Engineer: A methionine on an exposed strand, with several more nearby, marks this site on the copper chaperone PCu(A)C from Betaproteobacteria. The binder is a 72-residue minibinder.

Target sequence: MKRNTLLNTLLAALVGFGLSSMAQAQNAKVGSMQIENAYTRATVPGQQVAGGFMKIENKGAADQLISASSPVSGEVQLHEMAMEGNVMKMRQVKDIPVPAGGAIELKPGGLHLMFMNIKVPLTAGQTVPVKLKFAKAGEVEVKMPVNAMGNPGAGHGGAMKH

Starting binder: DDDDDVRIIRLTARDAARNETIEFEIRRRGDDQELTVIVEDANGEKRTFEFKIKNLSDADLFYIARFMLEQQ

Backbone model:
Amino acid sequence: MKRNTLLNTLLAALVGFGLSSMAQAQNAKVGSMQIENAYTRATVPGQQVAGGFMKIENKGAADQLISASSPVSGEVQLHEMAMEGNVMKMRQVKDIPVPAGGAIELKPGGLHLMFMNIKVPLTAGQTVPVKLKFAKAGEVEVKMPVNAMGNPGAGHGGAMKH
Amino acid sequence: DDDDDVRIIRLTARDAARNETIEFEIRRRGDDQELTVIVEDANGEKRTFEFKIKNLSDADLFYIARFMLEQQ
């Protein structure tokens, strides 16, 4: 068997399976803030809300995330989901403090971004630009990969009946 | 008046795969809205979720309910 035949077979196999790509989270910096592991989740047609998640590290003085925005949605809200008594409550918050020399996580079941009034589906493999505004550090754009519904950290959420 | 402005939508759905009953309630008072979701499992154990917001459509609130249930 010729070596070129083996290479063409491997390339065809890679091309056949290579259409699945996972967008990689992008780091972003502004002032003393570092944004890591940002992502959102794919939506279905008609879904108008989606969560956004990331880690925010602050190497400087205390600051706070005061707003977010994205061209893919009419509004981005800051939310908290927390157990209070026997009730899981979700609420919009005005800001999210980022402690001096500390870190916070925006994660499923906790603090998070909520994209509101999404006009088109978010498709796995795309990136979503999100502008974050910190009270002291200023504004930064984060490119958030859209993960498939089967993301290991979030893979249990897709079975609810309508 | 408060009573005249209150609107309530209740829906019940069955999740056969999990053997669960899901109750949705949207309570509207003027611009204020409260979404309550109650999931009852086969053992009768209940999980309750609440979201209070202003100025969302009923459709948006149902997608919010789905989002909250997916955070388990």
């Amino acid at each position: 068997m010729k070596r070129n035949t083996l290479l063409n077979t491997l390339l065809a196999a890679l091309v056949g399976f290579g259409l699945s790509s996972m967008a990689q989270a992008q780091n972003a910096k502004v002032g003393s803030m570092q944004i890591e592991n940002a992502y959102t989740r794919a939506t279905v047609p008609g879904q108008q809300v989606a969560g956004g998640f990331m880690k925010i590290e602050n190497k400087g003085a205390a600051d706070q995330l005061i707003s977010a925005s994205s061209p893919v949605s009419g509004e981005v809200q800051l939310h908290e989901m927390a157990m209070e008594g026997n009730v899981m409550k979700m609420r919009q918050v005005k800001d999210i403090p980022v402690p001096a020399g500390g870190a916070i996580e925006l994660k499923p079941g906790g603090l998070h971004l909520m994209f509101m009034n999404i006009k088109v589906p978010l498709t796995a493999g795309q990136t979503v630009p999100v502008k974050l505004k910190f009270a002291k550090a200023g504004e930064v754009e984060v490119k958030m990969p859209v993960n498939a519904m089967g993301n290991p950290g979030a893979g249990h959420g897709g079975a609810m009946k309508h | 008046d408060d009573d005249d402005d209150v609107r309530i939508i209740r829906l019940t759905a069955r999740d056969a795969a999990r053997n669960e009953t899901i109750e949705f309630e949207i309570r509207r008072r003027g611009d204020d809205q409260e979404l309550t979701v109650i999931v009852e499992d086969a053992n009768g154990e209940k999980r309750t979720f609440e979201f209070k917001i202003k100025n969302l459509s009923d459709a948006d609130l149902f997608y919010i309910a789905r989002f909250m249930l997916e955070q388990q």

How do they meet?

Analyst: Every structure and binding change here is a computational prediction, not an observation. That methionine is the target's M90. The binder's fourth strand pairs with the target's strand, T48 and E50 making backbone hydrogen bonds to target M88, and E50 also to M90. The binder's helix lays I64, F67 and M68 over a patch that includes target M81, M90 and M114.

Engineer: In the first trial, does mutating the binder with I22V+E50N weaken or strengthen its grip?

Analyst: It greatly weakens the predicted grip. E50 rested against target V87 and K89 besides pairing backbones, while I22, in the second strand, had no stable target contact. The variant cannot be placed reliably, so contacts cannot show which mutation is responsible.

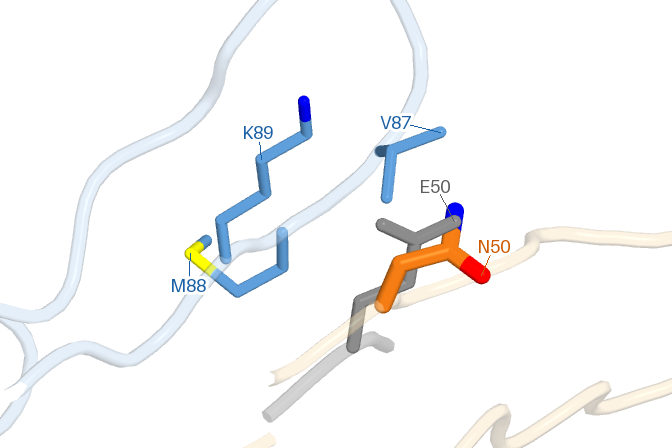
E50N overlaid on the earlier pose, with the old side chain gray, the new one orange and target V87, M88 and K89 blue. The close-ups each come from a single predicted structure, whose polar contacts are dashed; the discussion ignores those that don't recur across predictions.

Engineer: Where does F51M+R66Q land relative to the running best?

Analyst: Far below it, with no dependable binding arrangement predicted. F51 lay against target H79 and M90, while R66, on the helix, only grazed target M149. Their effects cannot be separated.

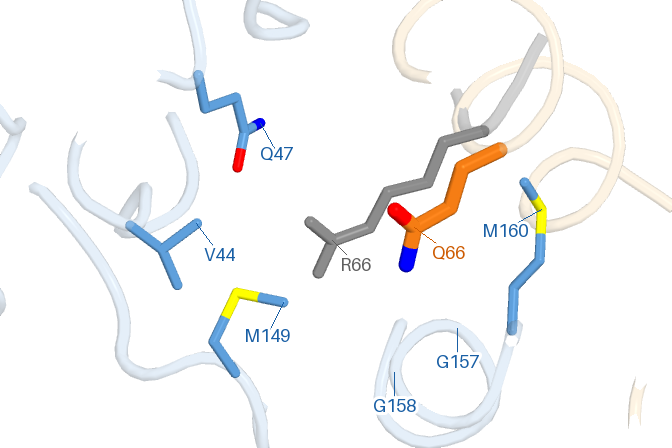
R66Q overlaid on the earlier pose, with target V44, Q47 and M149.

Engineer: What happens to binding with F49L+R66K?

Analyst: Predicted binding decreases. On the pairing strand, F49 reached target M81 and M88, but leucine reaches only M88. K66 loses the faint touch on target M149. Reduced coverage of the methionines is a plausible cause, though it is not isolated.

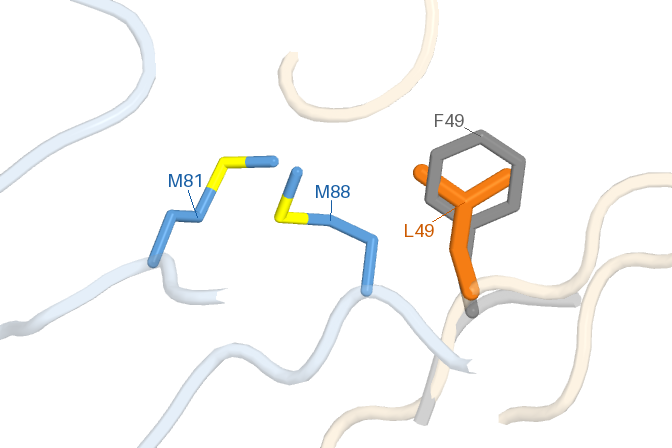
F49L with target M81 and M88.

Engineer: So if I introduce F24A+L56F, does binding go down?

Analyst: Yes, it drops sharply in the prediction, leaving no reliable pose. L56, in a loop, sat against target M116, and F24 had no lasting target contact. A ring might crowd position 56, or alanine might hollow out the binder's own fold.

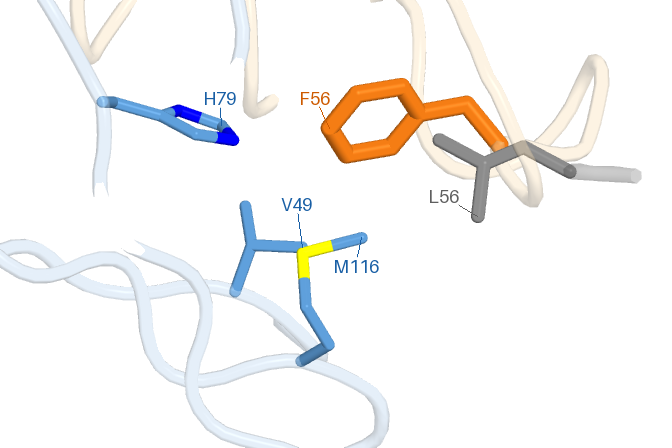
L56F with target V49, H79 and M116.

Engineer: Does I22R+D60E weaken or strengthen the grip?

Analyst: It weakens the modelled grip severely, and placement is again uncertain. D60, on the helix, only brushed target Q48 and N117. Both trials replacing I22 fare badly, so it may support the fold, but each includes another mutation.

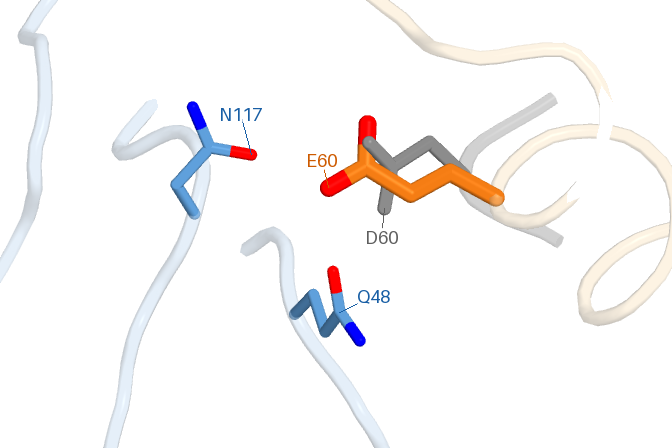
D60E overlaid on the earlier pose, with target Q48 and N117.

Engineer: Where does I53Q land against the running best, still the starting design?

Analyst: Above it in predicted binding, so it is carried forward. On the fourth strand, isoleucine scarcely reached target Q77 and Q92. Glutamine hydrogen-bonds to Q77 and leans on target M116, suggesting that its amide and short hydrocarbon stem suit this partly polar spot.

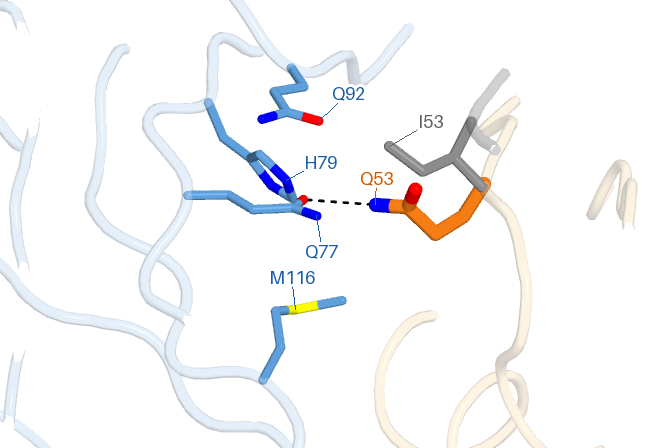
I53Q with target Q77, H79, Q92 and M116.

Engineer: What happens if I add F51L+F67Q?

Analyst: Computed binding stays put, and the pair is not kept. L51 retains target M90 but loses H79. Q67 gives up target M90 and M114, keeps F53, adds P108 and hydrogen-bonds to H112. The binder shifts, its S57 and D60 bonding to the target backbone while its L56 and Y63 lose contacts. New polar bonds may offset the lost packing.

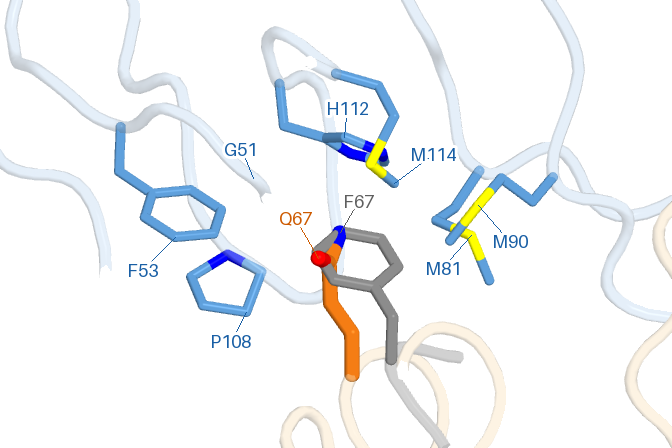
F67Q with target F53, M90, P108, H112 and M114.

Engineer: With F51T+Q71S, does binding go down?

Analyst: No, it is predicted to go up, and both join the running best. T51 loses target H79 but still touches M90 and now hydrogen-bonds to its backbone, perhaps reinforcing the strand pairing. S71 keeps glutamine's contact with target G109 and adds M81. The pose moves, and binder Q53 loses its bond to target Q77. Neither mutation can take sole credit.

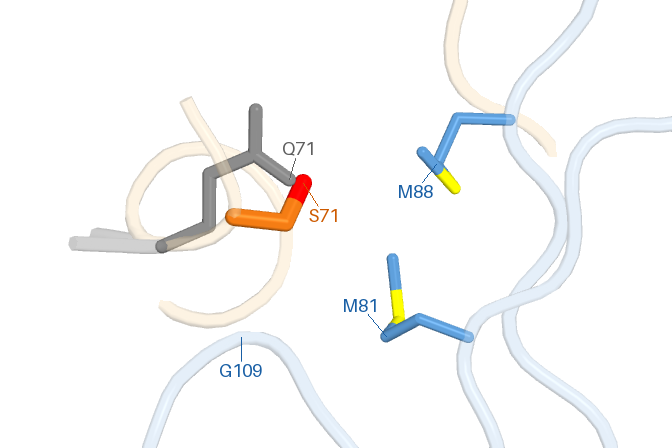
Q71S with target M81, M88 and G109.

Engineer: Does F49N+E70K loosen or tighten the grip?

Analyst: It loosens the expected grip greatly. F49 pressed on target M88, whereas asparagine merely skims M81, V87 and M88. K70 loses glutamate's salt bridge to target R41. A small polar group beside methionines and a positive charge near arginine could both hurt.

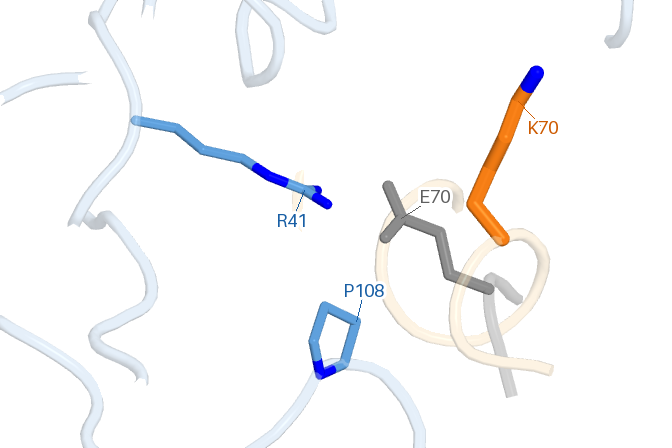
E70K with target R41 and P108.

Engineer: Where does E50L+I64L land?

Analyst: On par with the running best in the prediction, so it is set aside. L50 trades target V87 for K89 and keeps the backbone bonds, which need no glutamate side chain. Position 64 extends from target M90 to V49 and M114 too, while binder S71 loses target M81.

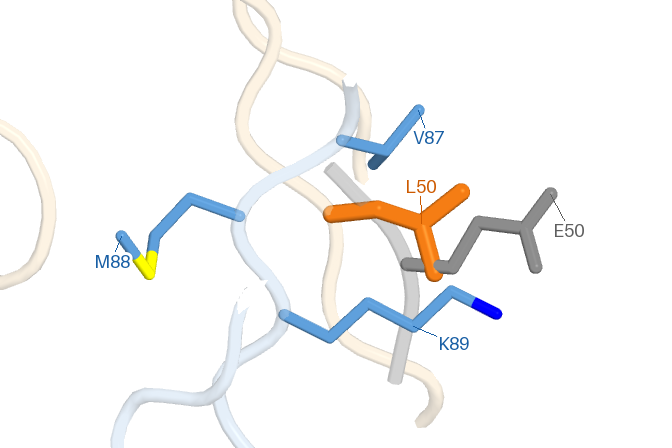
E50L with target V87, M88 and K89.

Engineer: What does F24Y+D60N do to binding?

Analyst: Predicted binding increases, and both are retained. N60 keeps aspartate's bond to the backbone of target Q48 and adds one to its side chain, though it leaves target V49. An amide can both donate and accept hydrogen bonds, which may suit glutamine. Position 24 still has no stable target contact, but could act through the fold. The binder also shifts, breaking its E70 salt bridge to target R41.

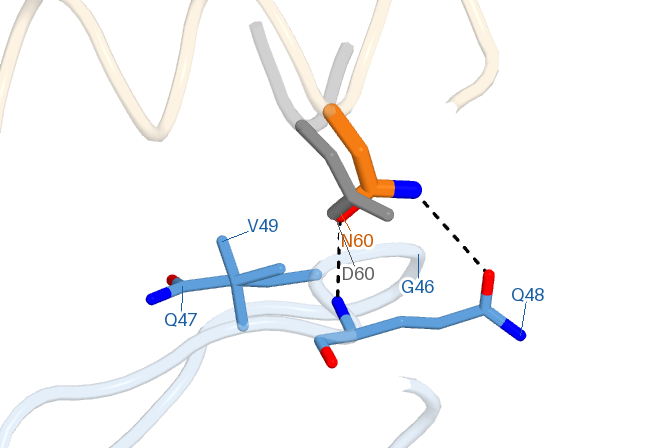
D60N with target G46, Q47, Q48 and V49.

Engineer: If I introduce R27E+A59E, does binding drop?

Analyst: No, it holds steady in the model, and neither is kept. Position 27 stays off the interface. On the helix, E59 reaches target G46, which alanine did not, without evident benefit.

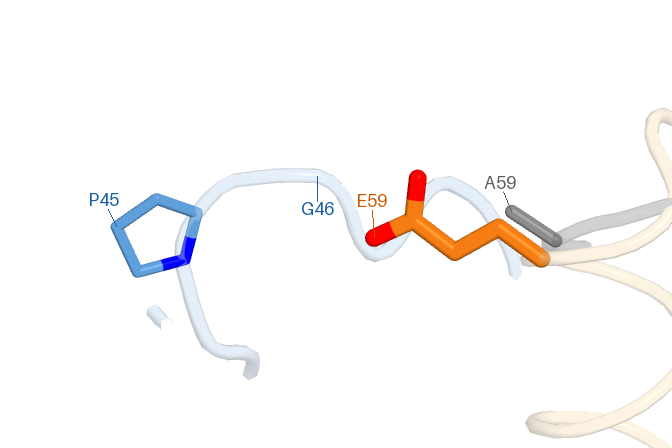
A59E with target P45 and G46.

Engineer: Does T21I weaken or strengthen the grip?

Analyst: Neither, the predicted grip is essentially unchanged, and the running best stands. Threonine and isoleucine alike lack a lasting target contact at this second-strand position.

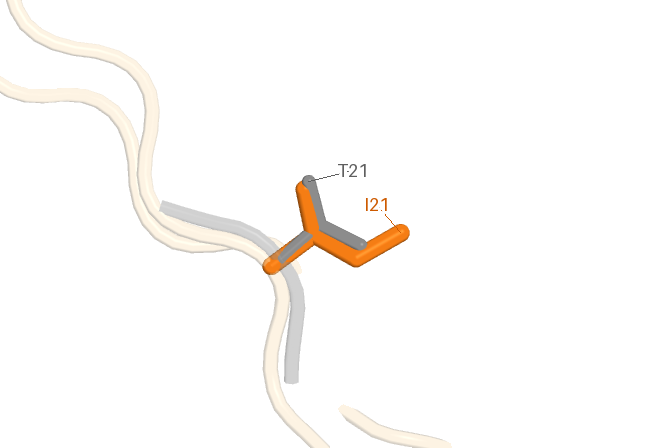
T21I, with no target residue near enough to draw.

Engineer: Where does F67V+S71V land relative to the running best?

Analyst: Below it, by prediction. F67 spanned target F53, M90, H112 and M114. In a shifted pose, valine keeps only the last two and gains a backbone bond to target G109. V71 loses serine's contacts with target M81 and P108. Lost coverage may explain it, as may valine's poor fit to helices.

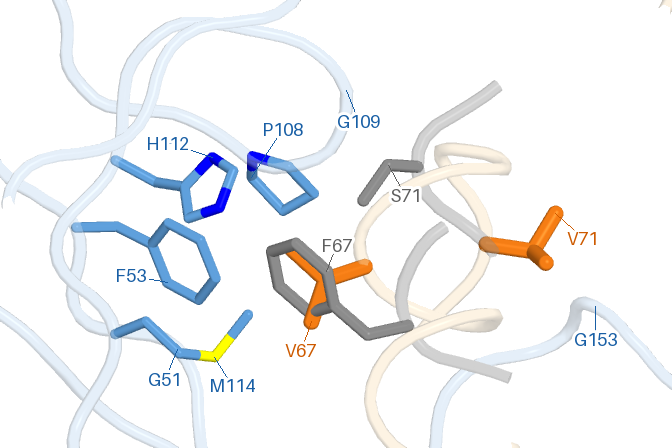
F67V+S71V with target F53, P108, G109, H112 and M114.

Engineer: What happens to binding with D5P+A59E?

Analyst: Modelled binding stays put despite a shift in pose, so the pair is dropped. Position 5, in a loop, engages the target neither before nor after, and E59 again meets target G46.

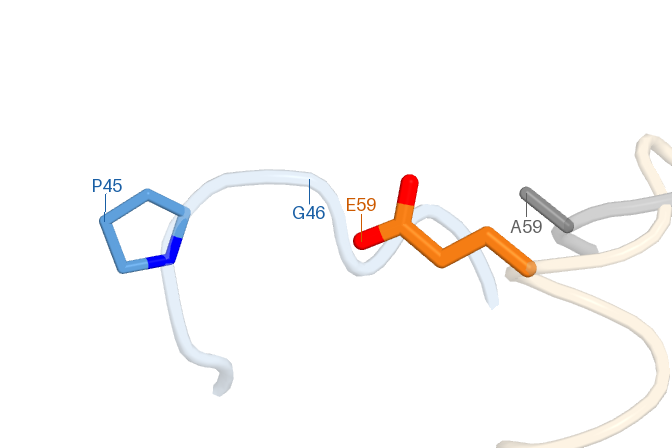
A59E beside target P45 and G46.

Engineer: Does binding go down with T21I+L69I?

Analyst: No, it is expected to hold steady, and neither is adopted. Both positions remain without stable target contacts. Elsewhere, binder F67 picks up target G51 and binder Q72 picks up target M88, to no clear effect.

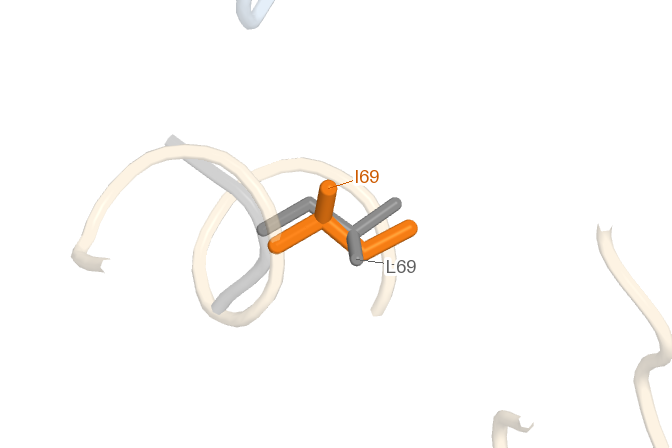
L69I, with no target residue within drawing range.

Engineer: Does A59E alone weaken or strengthen the grip?

Analyst: Neither, the computed grip is about the same, so alanine stays. E59 touches target G46, and binder F67 adds target G51. Glycine offers no charge and little surface, which may be why reaching it gains nothing.

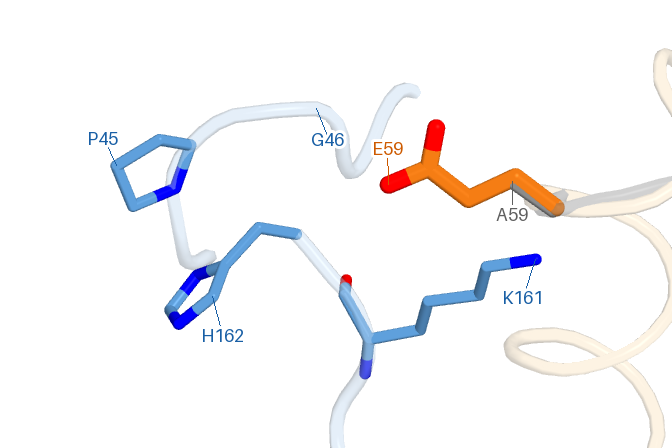
A59E with target P45, G46, K161 and H162.

Engineer: Where does E70D land?

Analyst: On par in predicted binding, and it is not kept. In the running best, E70 only grazes target M149, so the shorter aspartate probably sacrifices little by losing that touch.

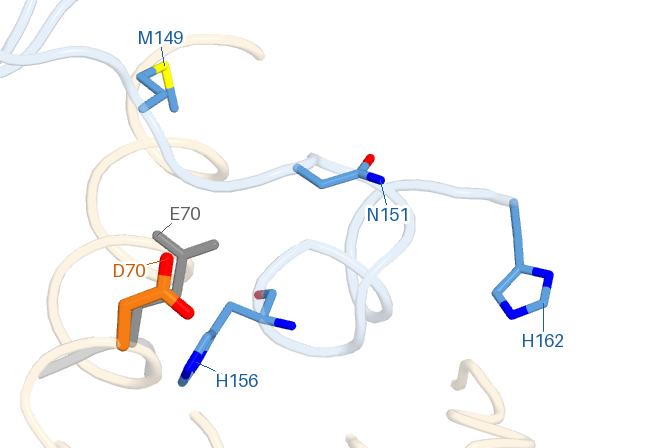
E70D with target M149, N151, H156 and H162.

Engineer: What happens with T21I+A59E?

Analyst: Predicted binding stays put, as with each alone, and the running best is unchanged. I21 remains off the interface, and E59 adds the same contact with target G46.

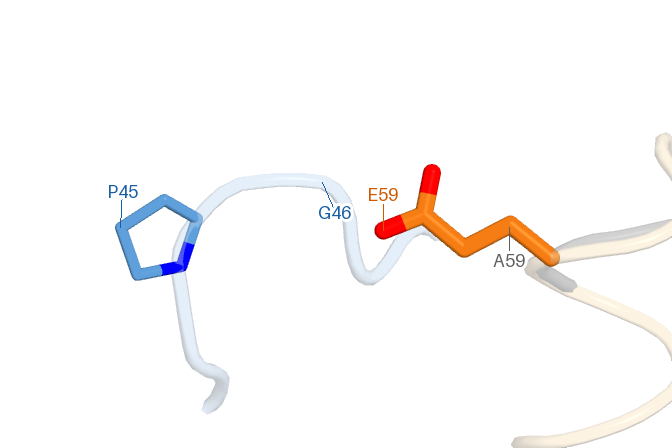
A59E next to target P45 and G46.

Engineer: Which design is best overall?

Analyst: The one carrying F24Y+F51T+I53Q+D60N+Q71S. It is predicted to bind far better than the start, with a confidently modelled interface.

Final binder: DDDDDVRIIRLTARDAARNETIEYEIRRRGDDQELTVIVEDANGEKRTFETKQKNLSDANLFYIARFMLESQ

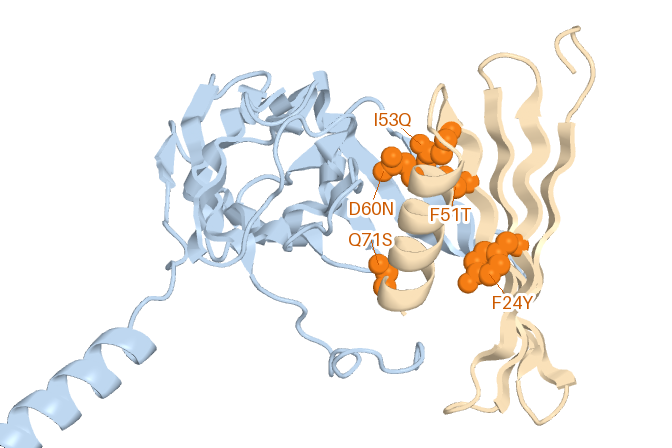
The whole final complex, with the target pale blue, the binder pale orange and side chains that differ from the start as orange spheres.

Engineer: What does this target want from a binder?

Analyst: The predictions favor a paired strand beside a helix that covers the methionines. Binder positions 48 and 50 supply backbone bonds to target M88 and M90. Hydrophobic side chains supply the cover: binder F49 on target M88, L56 on target M116, and I64, F67 and M68 around target M90. Leucines at 50 and 64 are tolerated together.

Around that patch, they favor neutral polar side chains: threonine at 51 bonding to the backbone of target M90, asparagine at 60 bonding to target Q48, serine at 71 beside target M81 and P108, and glutamine at 53. Only the gain from I53Q is isolated, and its hydrogen bond does not persist.

They argue against shrinking binder F49, putting valines at 67 and 71, or disturbing I22. F24A+L56F and F51M+R66Q are also disfavored, and E50N, D60E and E70K are suspect, though all these warnings come from paired mutations. An extra contact alone, as glutamate at 59 shows, need not improve predicted binding.